The target is a YigZ family protein from Phoenicibacter congonensis, possibly a single domain of it: MKEKFFTIDGLVAGEIVEKKSRFIAQICHVESEDEALTFIADVKKEHIQARHNVYAYIVGAQSSATQRIRFTDDGEPSQTAGKPTLETLQHASLCNVACVVTRYFGGTLLGTGGLVRAYSGAVKAAIENAQAEGLYHEVVEYDEKVETCSYSAFEQLKRIIEQQNGIILNVDYAEEVTVQFKVPKA

The starting design is a 65-residue minibinder: MVSRKLRKALKLYRKLYGSGSNSPYARRMKRLILRYARRGYSLKMLKRFVRSAYRYYRRYRRRRR

Predicted complex (target, then binder):
Amino acid sequence: MKEKFFTIDGLVAGEIVEKKSRFIAQICHVESEDEALTFIADVKKEHIQARHNVYAYIVGAQSSATQRIRFTDDGEPSQTAGKPTLETLQHASLCNVACVVTRYFGGTLLGTGGLVRAYSGAVKAAIENAQAEGLYHEVVEYDEKVETCSYSAFEQLKRIIEQQNGIILNVDYAEEVTVQFKVPKA
Amino acid sequence: MVSRKLRKALKLYRKLYGSGSNSPYARRMKRLILRYARRGYSLKMLKRFVRSAYRYYRRYRRRRR
């Protein structure tokens, strides 16, 4: 069957210090490239004094045909920053996230191996914080459904939806009760 | 259209962010709160998101000065 994928809700961050350089990873939930690019721009604006704002994002449905993946080293040596950032997200089975790692240079040079470890480490710290906050979760595909029932039947309908692990999206109270909900796909 | 749980989550957001609610980070968090509420996230999860995001907003707001 399909491989399981995960996402992170909202915004999380983590950071490490390596040889006096500070690496701040921020991960935000996104659902389009436009959202990812906007997030990246916002971080660069907030960290205008940083020489490097490295990024990676993974946007797309569970289908590989529609997935969009991008990364950049943003002035770091090739494949020392963006690729480790992307690979760390992929190792966590993430989709629909954008990550920016901001580096403030601390006066001590890191080799390529040190840079790879530092970028990966900052991203891992952010992911660990997401897990600790309960913001890292499986992406579940849903079927959306609409049911109309009497007021007397409404509590039973809610129980049935709950038993199917469904989520109620909207309830309209008119002459009858109309419930918009979704249930996990079989 | 505005559910009771969404209203409560936005109240917490405004309490925490206060006058800083116009920053790019704060506006982004408000947009995500709206999206998650529309997707059926529980009030408990919405509040957890708001508090966690605010922790990171505080960290980076100081860096702008």

The site on the target combines strand residues such as Leu11, Ala13 and His29 with helical ones such as Glu35, Phe39 and Glu133, and loop residues including Asp9, Gly10 and Glu31. Every structure and outcome described here is computed, and none is measured. Each candidate is compared with the parent sequence, the best design up to that point. Initially this is the starting design, which the model cannot place on the target with confidence.

L32N, in the binder's second helix, is disfavored by the calculation. A small amide replaces a hydrophobic side chain, but neither version has a reliable pose, so contacts cannot explain the difference.

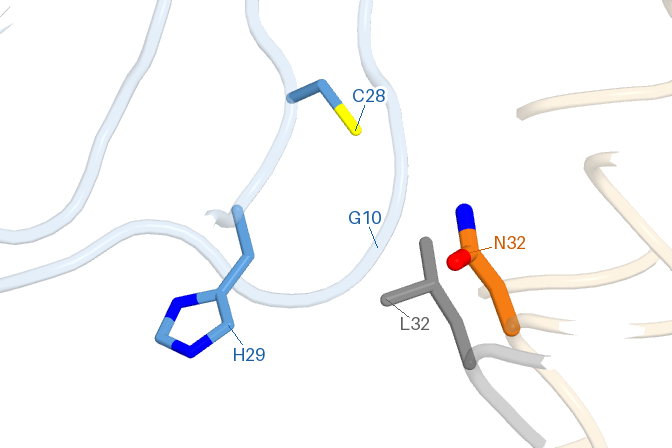
Binder change L32N near target Gly10, Cys28 and His29, with the old side chain gray, the new one orange and target residues blue. In every panel, a dashed line is a polar contact in that particular model; only those that persist from model to model count as bonds in the text.

With Y25R in the second helix and A53L in the third, predicted affinity is lower. The candidate adds charge at one position and bulk at the other, and its placement remains uncertain.

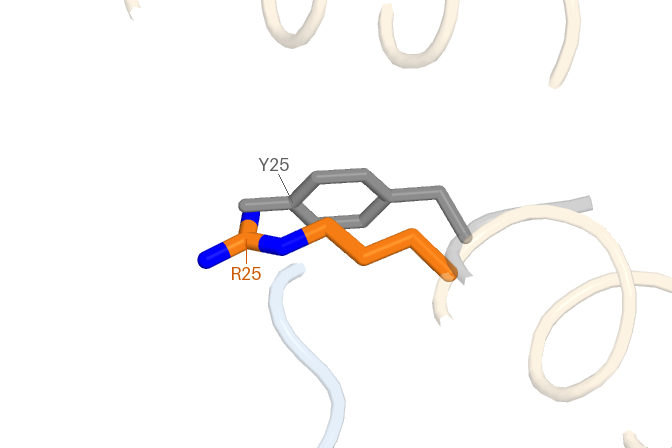
Y25R, with the old binder laid onto the new pose and no target residue close enough to draw.

R28F with Y56R is less likely to bind, by the model. The second helix trades a charge for a ring and the third does the reverse, with no dependable contacts to show which matters.

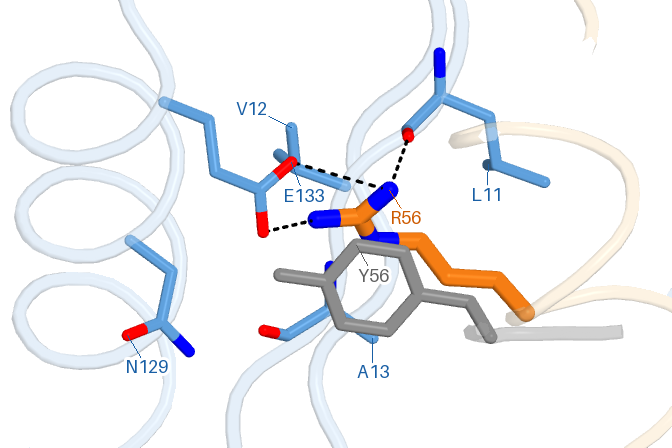
Y56R beside target Leu11, Val12, Ala13, Asn129 and Glu133.

The calculation disfavors R35K with Y56K. Lysine preserves the charge at binder position 35 and replaces an aromatic ring at 56, but the binding mode is still unresolved.

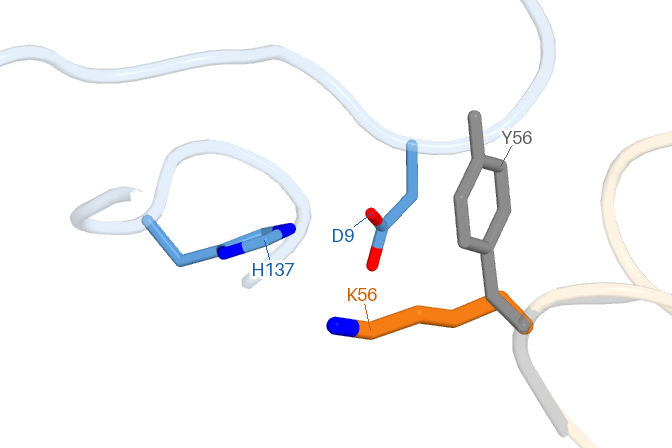
Y56K near target Asp9 and His137, with the old binder laid onto the new pose.

R31G with R59E leaves predicted affinity about the same. Each helix loses an arginine, though a tie between poorly placed designs says little about either position. The starting design remains the parent sequence.

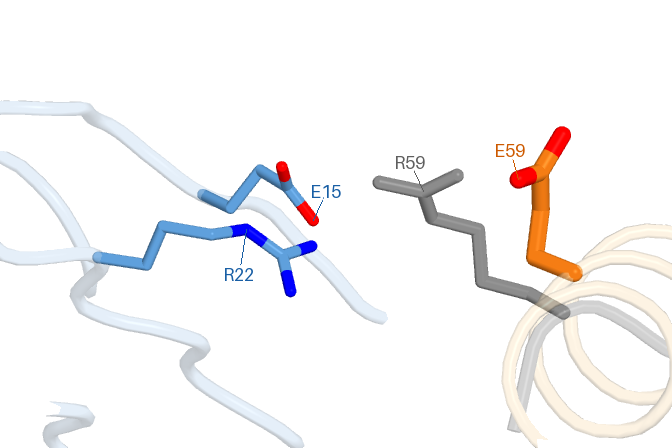
R59E beside target Glu15 and Arg22.

With L32H, the modelled interface improves greatly. Where Leu32 had no reliable placement, His32 rests against target Gly10 and His29 in a confident pose. Glycine leaves nearby backbone exposed, which may suit a flat ring able to form hydrogen bonds. Since asparagine did not help here, polarity alone seems insufficient. This candidate becomes the parent sequence.

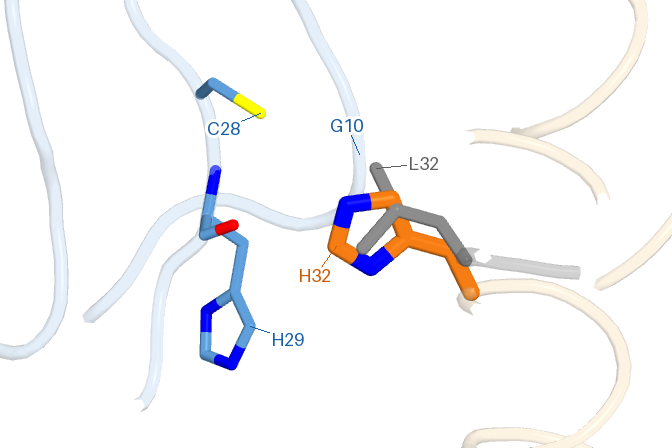
L32H beside target Gly10, Cys28 and His29.

Y60E, in the third helix, makes predicted affinity much lower. Binder Tyr60 only grazes target His47, yet with glutamate the pose becomes uncertain. That light contact hardly explains so large an effect, although an acid may be unwelcome near target Glu15 and Glu46.

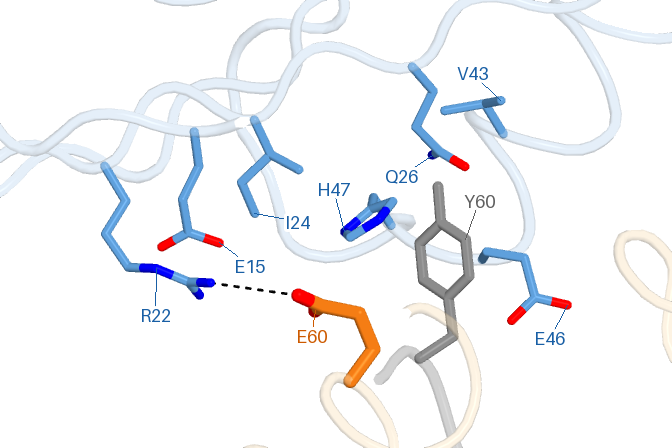
Y60E among target Glu15, Arg22, Ile24, Gln26, Val43, Glu46 and His47.

F49Y with Y60R is strongly disfavored by the calculation. Binder Phe49 lies against target Asp9 and Gly10 in the parent sequence, while this candidate has no trustworthy pose. The added hydroxyl could be responsible, but both replacements of Tyr60 fare badly despite their opposite charges, suggesting that its ring matters.

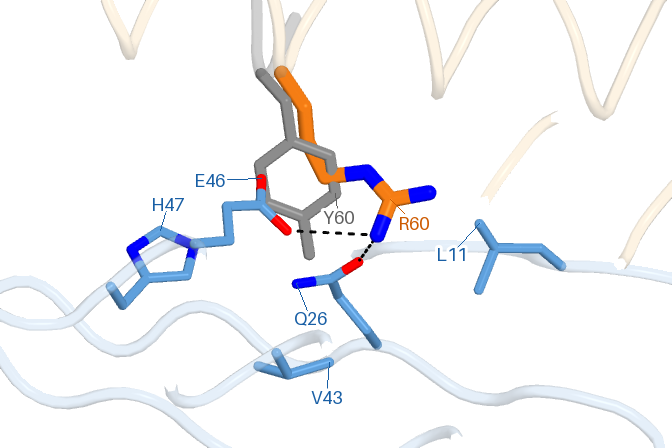
Y60R near target Leu11, Gln26, Val43, Glu46 and His47.

R39H makes the binder far less likely to bind, by the model. Arg39, in the second helix, forms a salt bridge with target Glu31 and a backbone hydrogen bond with target Lys182. Histidine is shorter and mostly neutral, so it probably cannot sustain the bridge, and the model loses confidence in the pose.

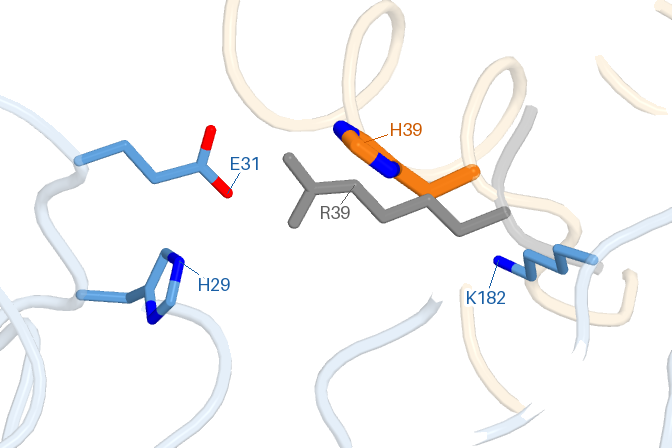
R39H beside target His29, Glu31 and Lys182.

With R35N and R55H, the modelled interface deteriorates sharply. Binder Arg35 pairs with target Glu31 and Glu35, and binder Arg55 with target Glu133. The replacements give up charge and reach on both helices, and no convincing pose remains. Either loss could be the cause.

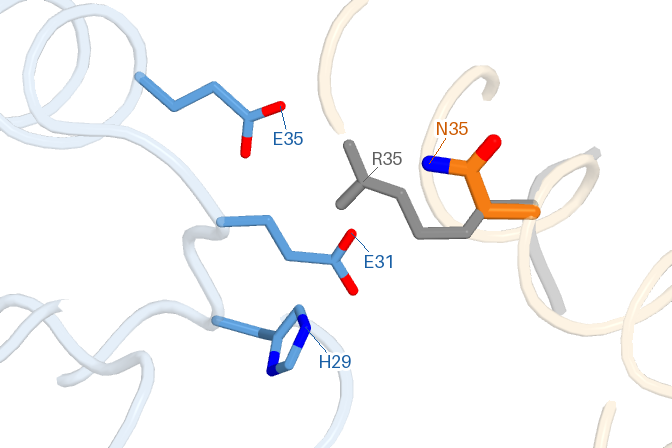
R35N near target His29, Glu31 and Glu35, with the variant laid onto the earlier design's pose.

Y25I with R63F is favored by the calculation. Binder Arg63, in the terminal loop, sat near the like charge of target Arg22, whereas Phe63 packs against target Arg22, Ile24, His47 and Tyr104. Ile25 only brushes target Leu11, on which Tyr25 had packed. Elsewhere, binder Arg48 meets target Leu135 and binder Tyr56 leaves target Leu11. Exchanging repulsion for packing is a plausible explanation, though the two changes are not tested apart. Both enter the parent sequence.

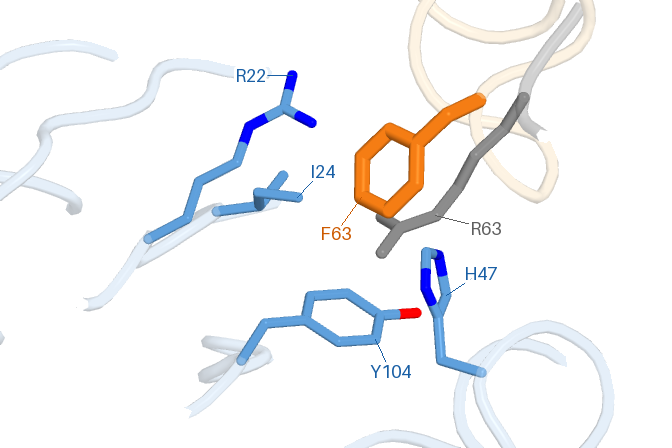
R63F among target Arg22, Ile24, His47 and Tyr104.

Predicted affinity is much lower with I25V and A53I. Binder Ile25 and Ala53 each make only light contact with target Leu11, and the candidate cannot be placed reliably. Both larger residues tried at 53 appear in disfavored candidates, hinting at limited room, but each came with a change at 25.

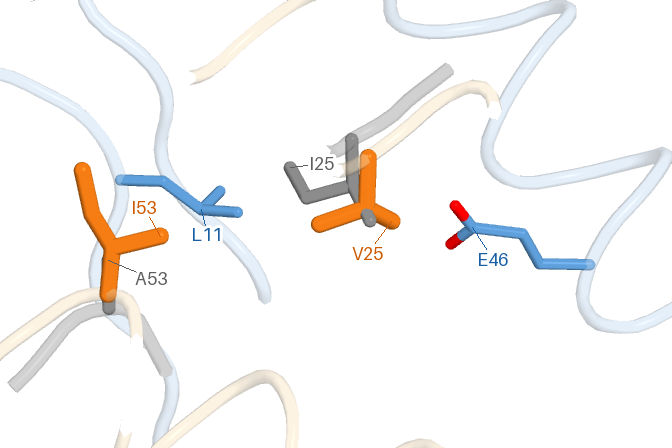
I25V and A53I near target Leu11 and Glu46.

R35E is heavily disfavored by the calculation. Binder Arg35 packs on target Glu31 and forms salt bridges to it and to target Glu35, whereas the new glutamate finds no lasting contact. Binder Arg31 picks up a bridge to target Glu35, which evidently does not compensate. Made alone, this reversal is the clearest evidence that the acidic patch prefers a positive partner.

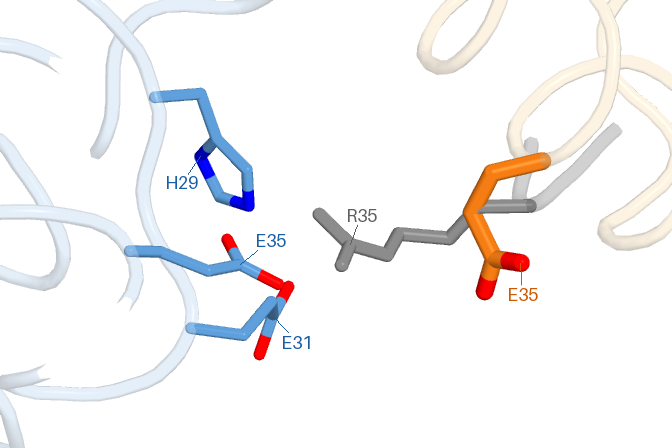
R35E beside target His29, Glu31 and Glu35.

With M45R, in the third helix, predicted affinity is higher. Binder Met45 scarcely reaches target Asp9 and Gly134, while Arg45 forms a salt bridge with Asp9 and leans on target His137. Nearby, binder Tyr41 releases Asp9, binder Phe49 packs against it, and binder Tyr36 moves its hydrogen bond from the backbone of target Gly10 to target His29. A charged partner for the aspartate probably accounts for the gain, and Arg45 is carried forward.

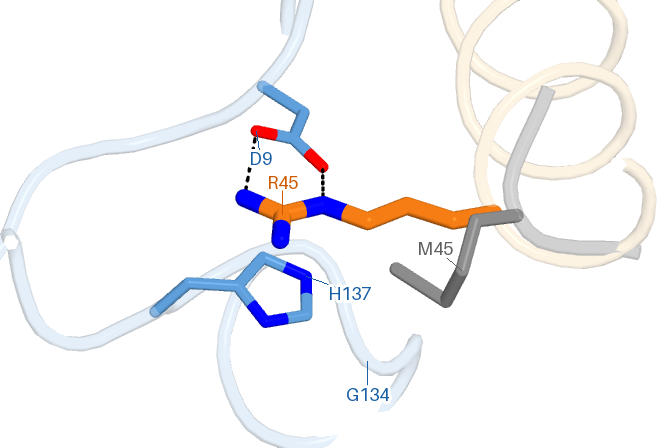
M45R beside target Asp9, Gly134 and His137.

The modelled interface deteriorates greatly with R28V and Y56Q. Binder Arg28 packed on target Cys28 and Phe39 and paired with target Asp42, but valine keeps only Phe39. Binder Tyr56 covered target Val12, Ala13 and Glu133, hydrogen bonding to the last, while glutamine touches Val12 and bonds to the Ala13 backbone. The pose shifts: binder Pro24 and Ile25 meet target Glu46, binder Met29 slides from target Gly10 to Leu11, and binder Tyr36 loses target His29. The smaller side chains may hold the helices less firmly, though their effects cannot be separated.

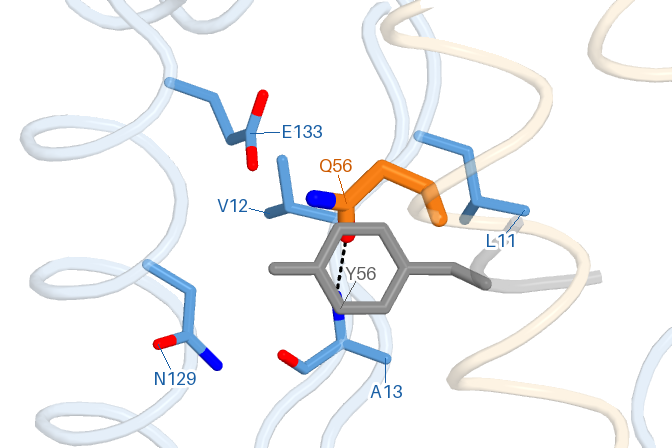
Y56Q beside target Leu11, Val12, Ala13, Asn129 and Glu133.

P24R with R28L is more likely to bind, by the model. Binder Pro24 touched target Asp42, and Arg24 packs on both Asp42 and Thr38. Leu28 gives up the arginine's contacts, including its salt bridge to Asp42, and rests on target Glu35. Binder Ile25 gains target Phe39 and Asp42, binder Tyr60 gains target Gln26, and binder Tyr36 loses its hydrogen bond to target His29. Arg24 may keep useful positive charge near Asp42, but neither change can be credited alone. The Arg28 bridge is dispensable in this setting, which points tentatively to Tyr56 as the costlier loss in the previous candidate. Both changes are kept.

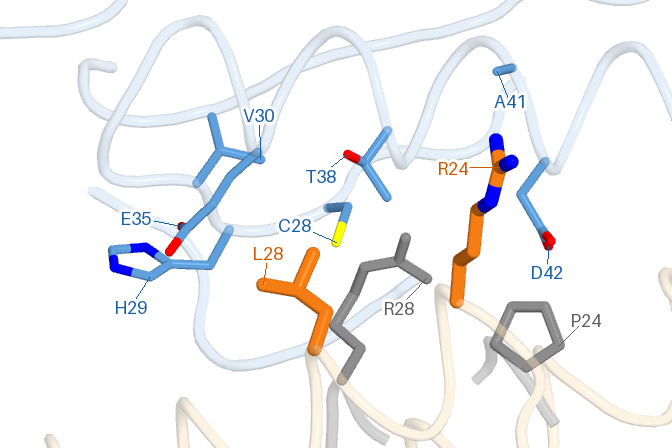
R28L and P24R near target Cys28, His29, Val30, Glu35, Thr38, Ala41 and Asp42.

That candidate is the best overall, carrying P24R, Y25I, R28L, L32H, M45R and R63F. The calculation strongly favors it over the start and predicts its interface with confidence.

Final sequence: MVSRKLRKALKLYRKLYGSGSNSRIARLMKRHILRYARRGYSLKRLKRFVRSAYRYYRRYRRFRR

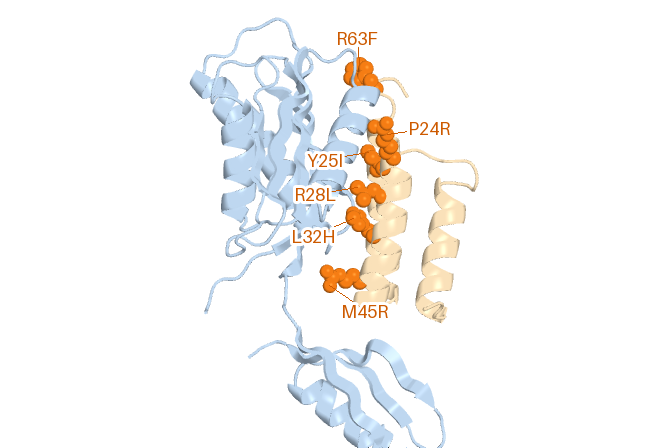
The final complex, with the target pale blue, the binder pale orange and side chains that differ from the start as orange spheres.

Against this target, the predictions favor a binder that covers the strands with rings and meets the surrounding acids with arginines. The best-supported ring is binder His32, which in the final model packs on target His29 and hydrogen bonds to its backbone. Single changes also support arginine at binder positions 35 and 39, facing the target's Glu31 and Glu35 patch, and at 45, facing target Asp9. Binder Arg31, Arg55 and Arg59 add modelled salt bridges to target Glu35, Glu133 and Glu15 respectively, but are not tested individually.

The model also prefers to retain binder Tyr60, which ends up over target Ala13, Ile24 and Gln26 with a hydrogen bond to Glu15. Evidence from paired changes, which is weaker, supports Tyr56 across target Leu11 to Ala13, Phe49 over target Asp9 and Gly10, and Phe63 against target Tyr104. It likewise supports Arg24, Ile25 and Leu28 along the target helix running from Glu35 to Asp42.

The predictions argue against asparagine at binder position 32, an acid at 35, histidine at 39 and charged replacements for Tyr60. More tentatively, they discourage bulk at 53, removal of the ring at 56, and positive charge at 63 beside target Arg22.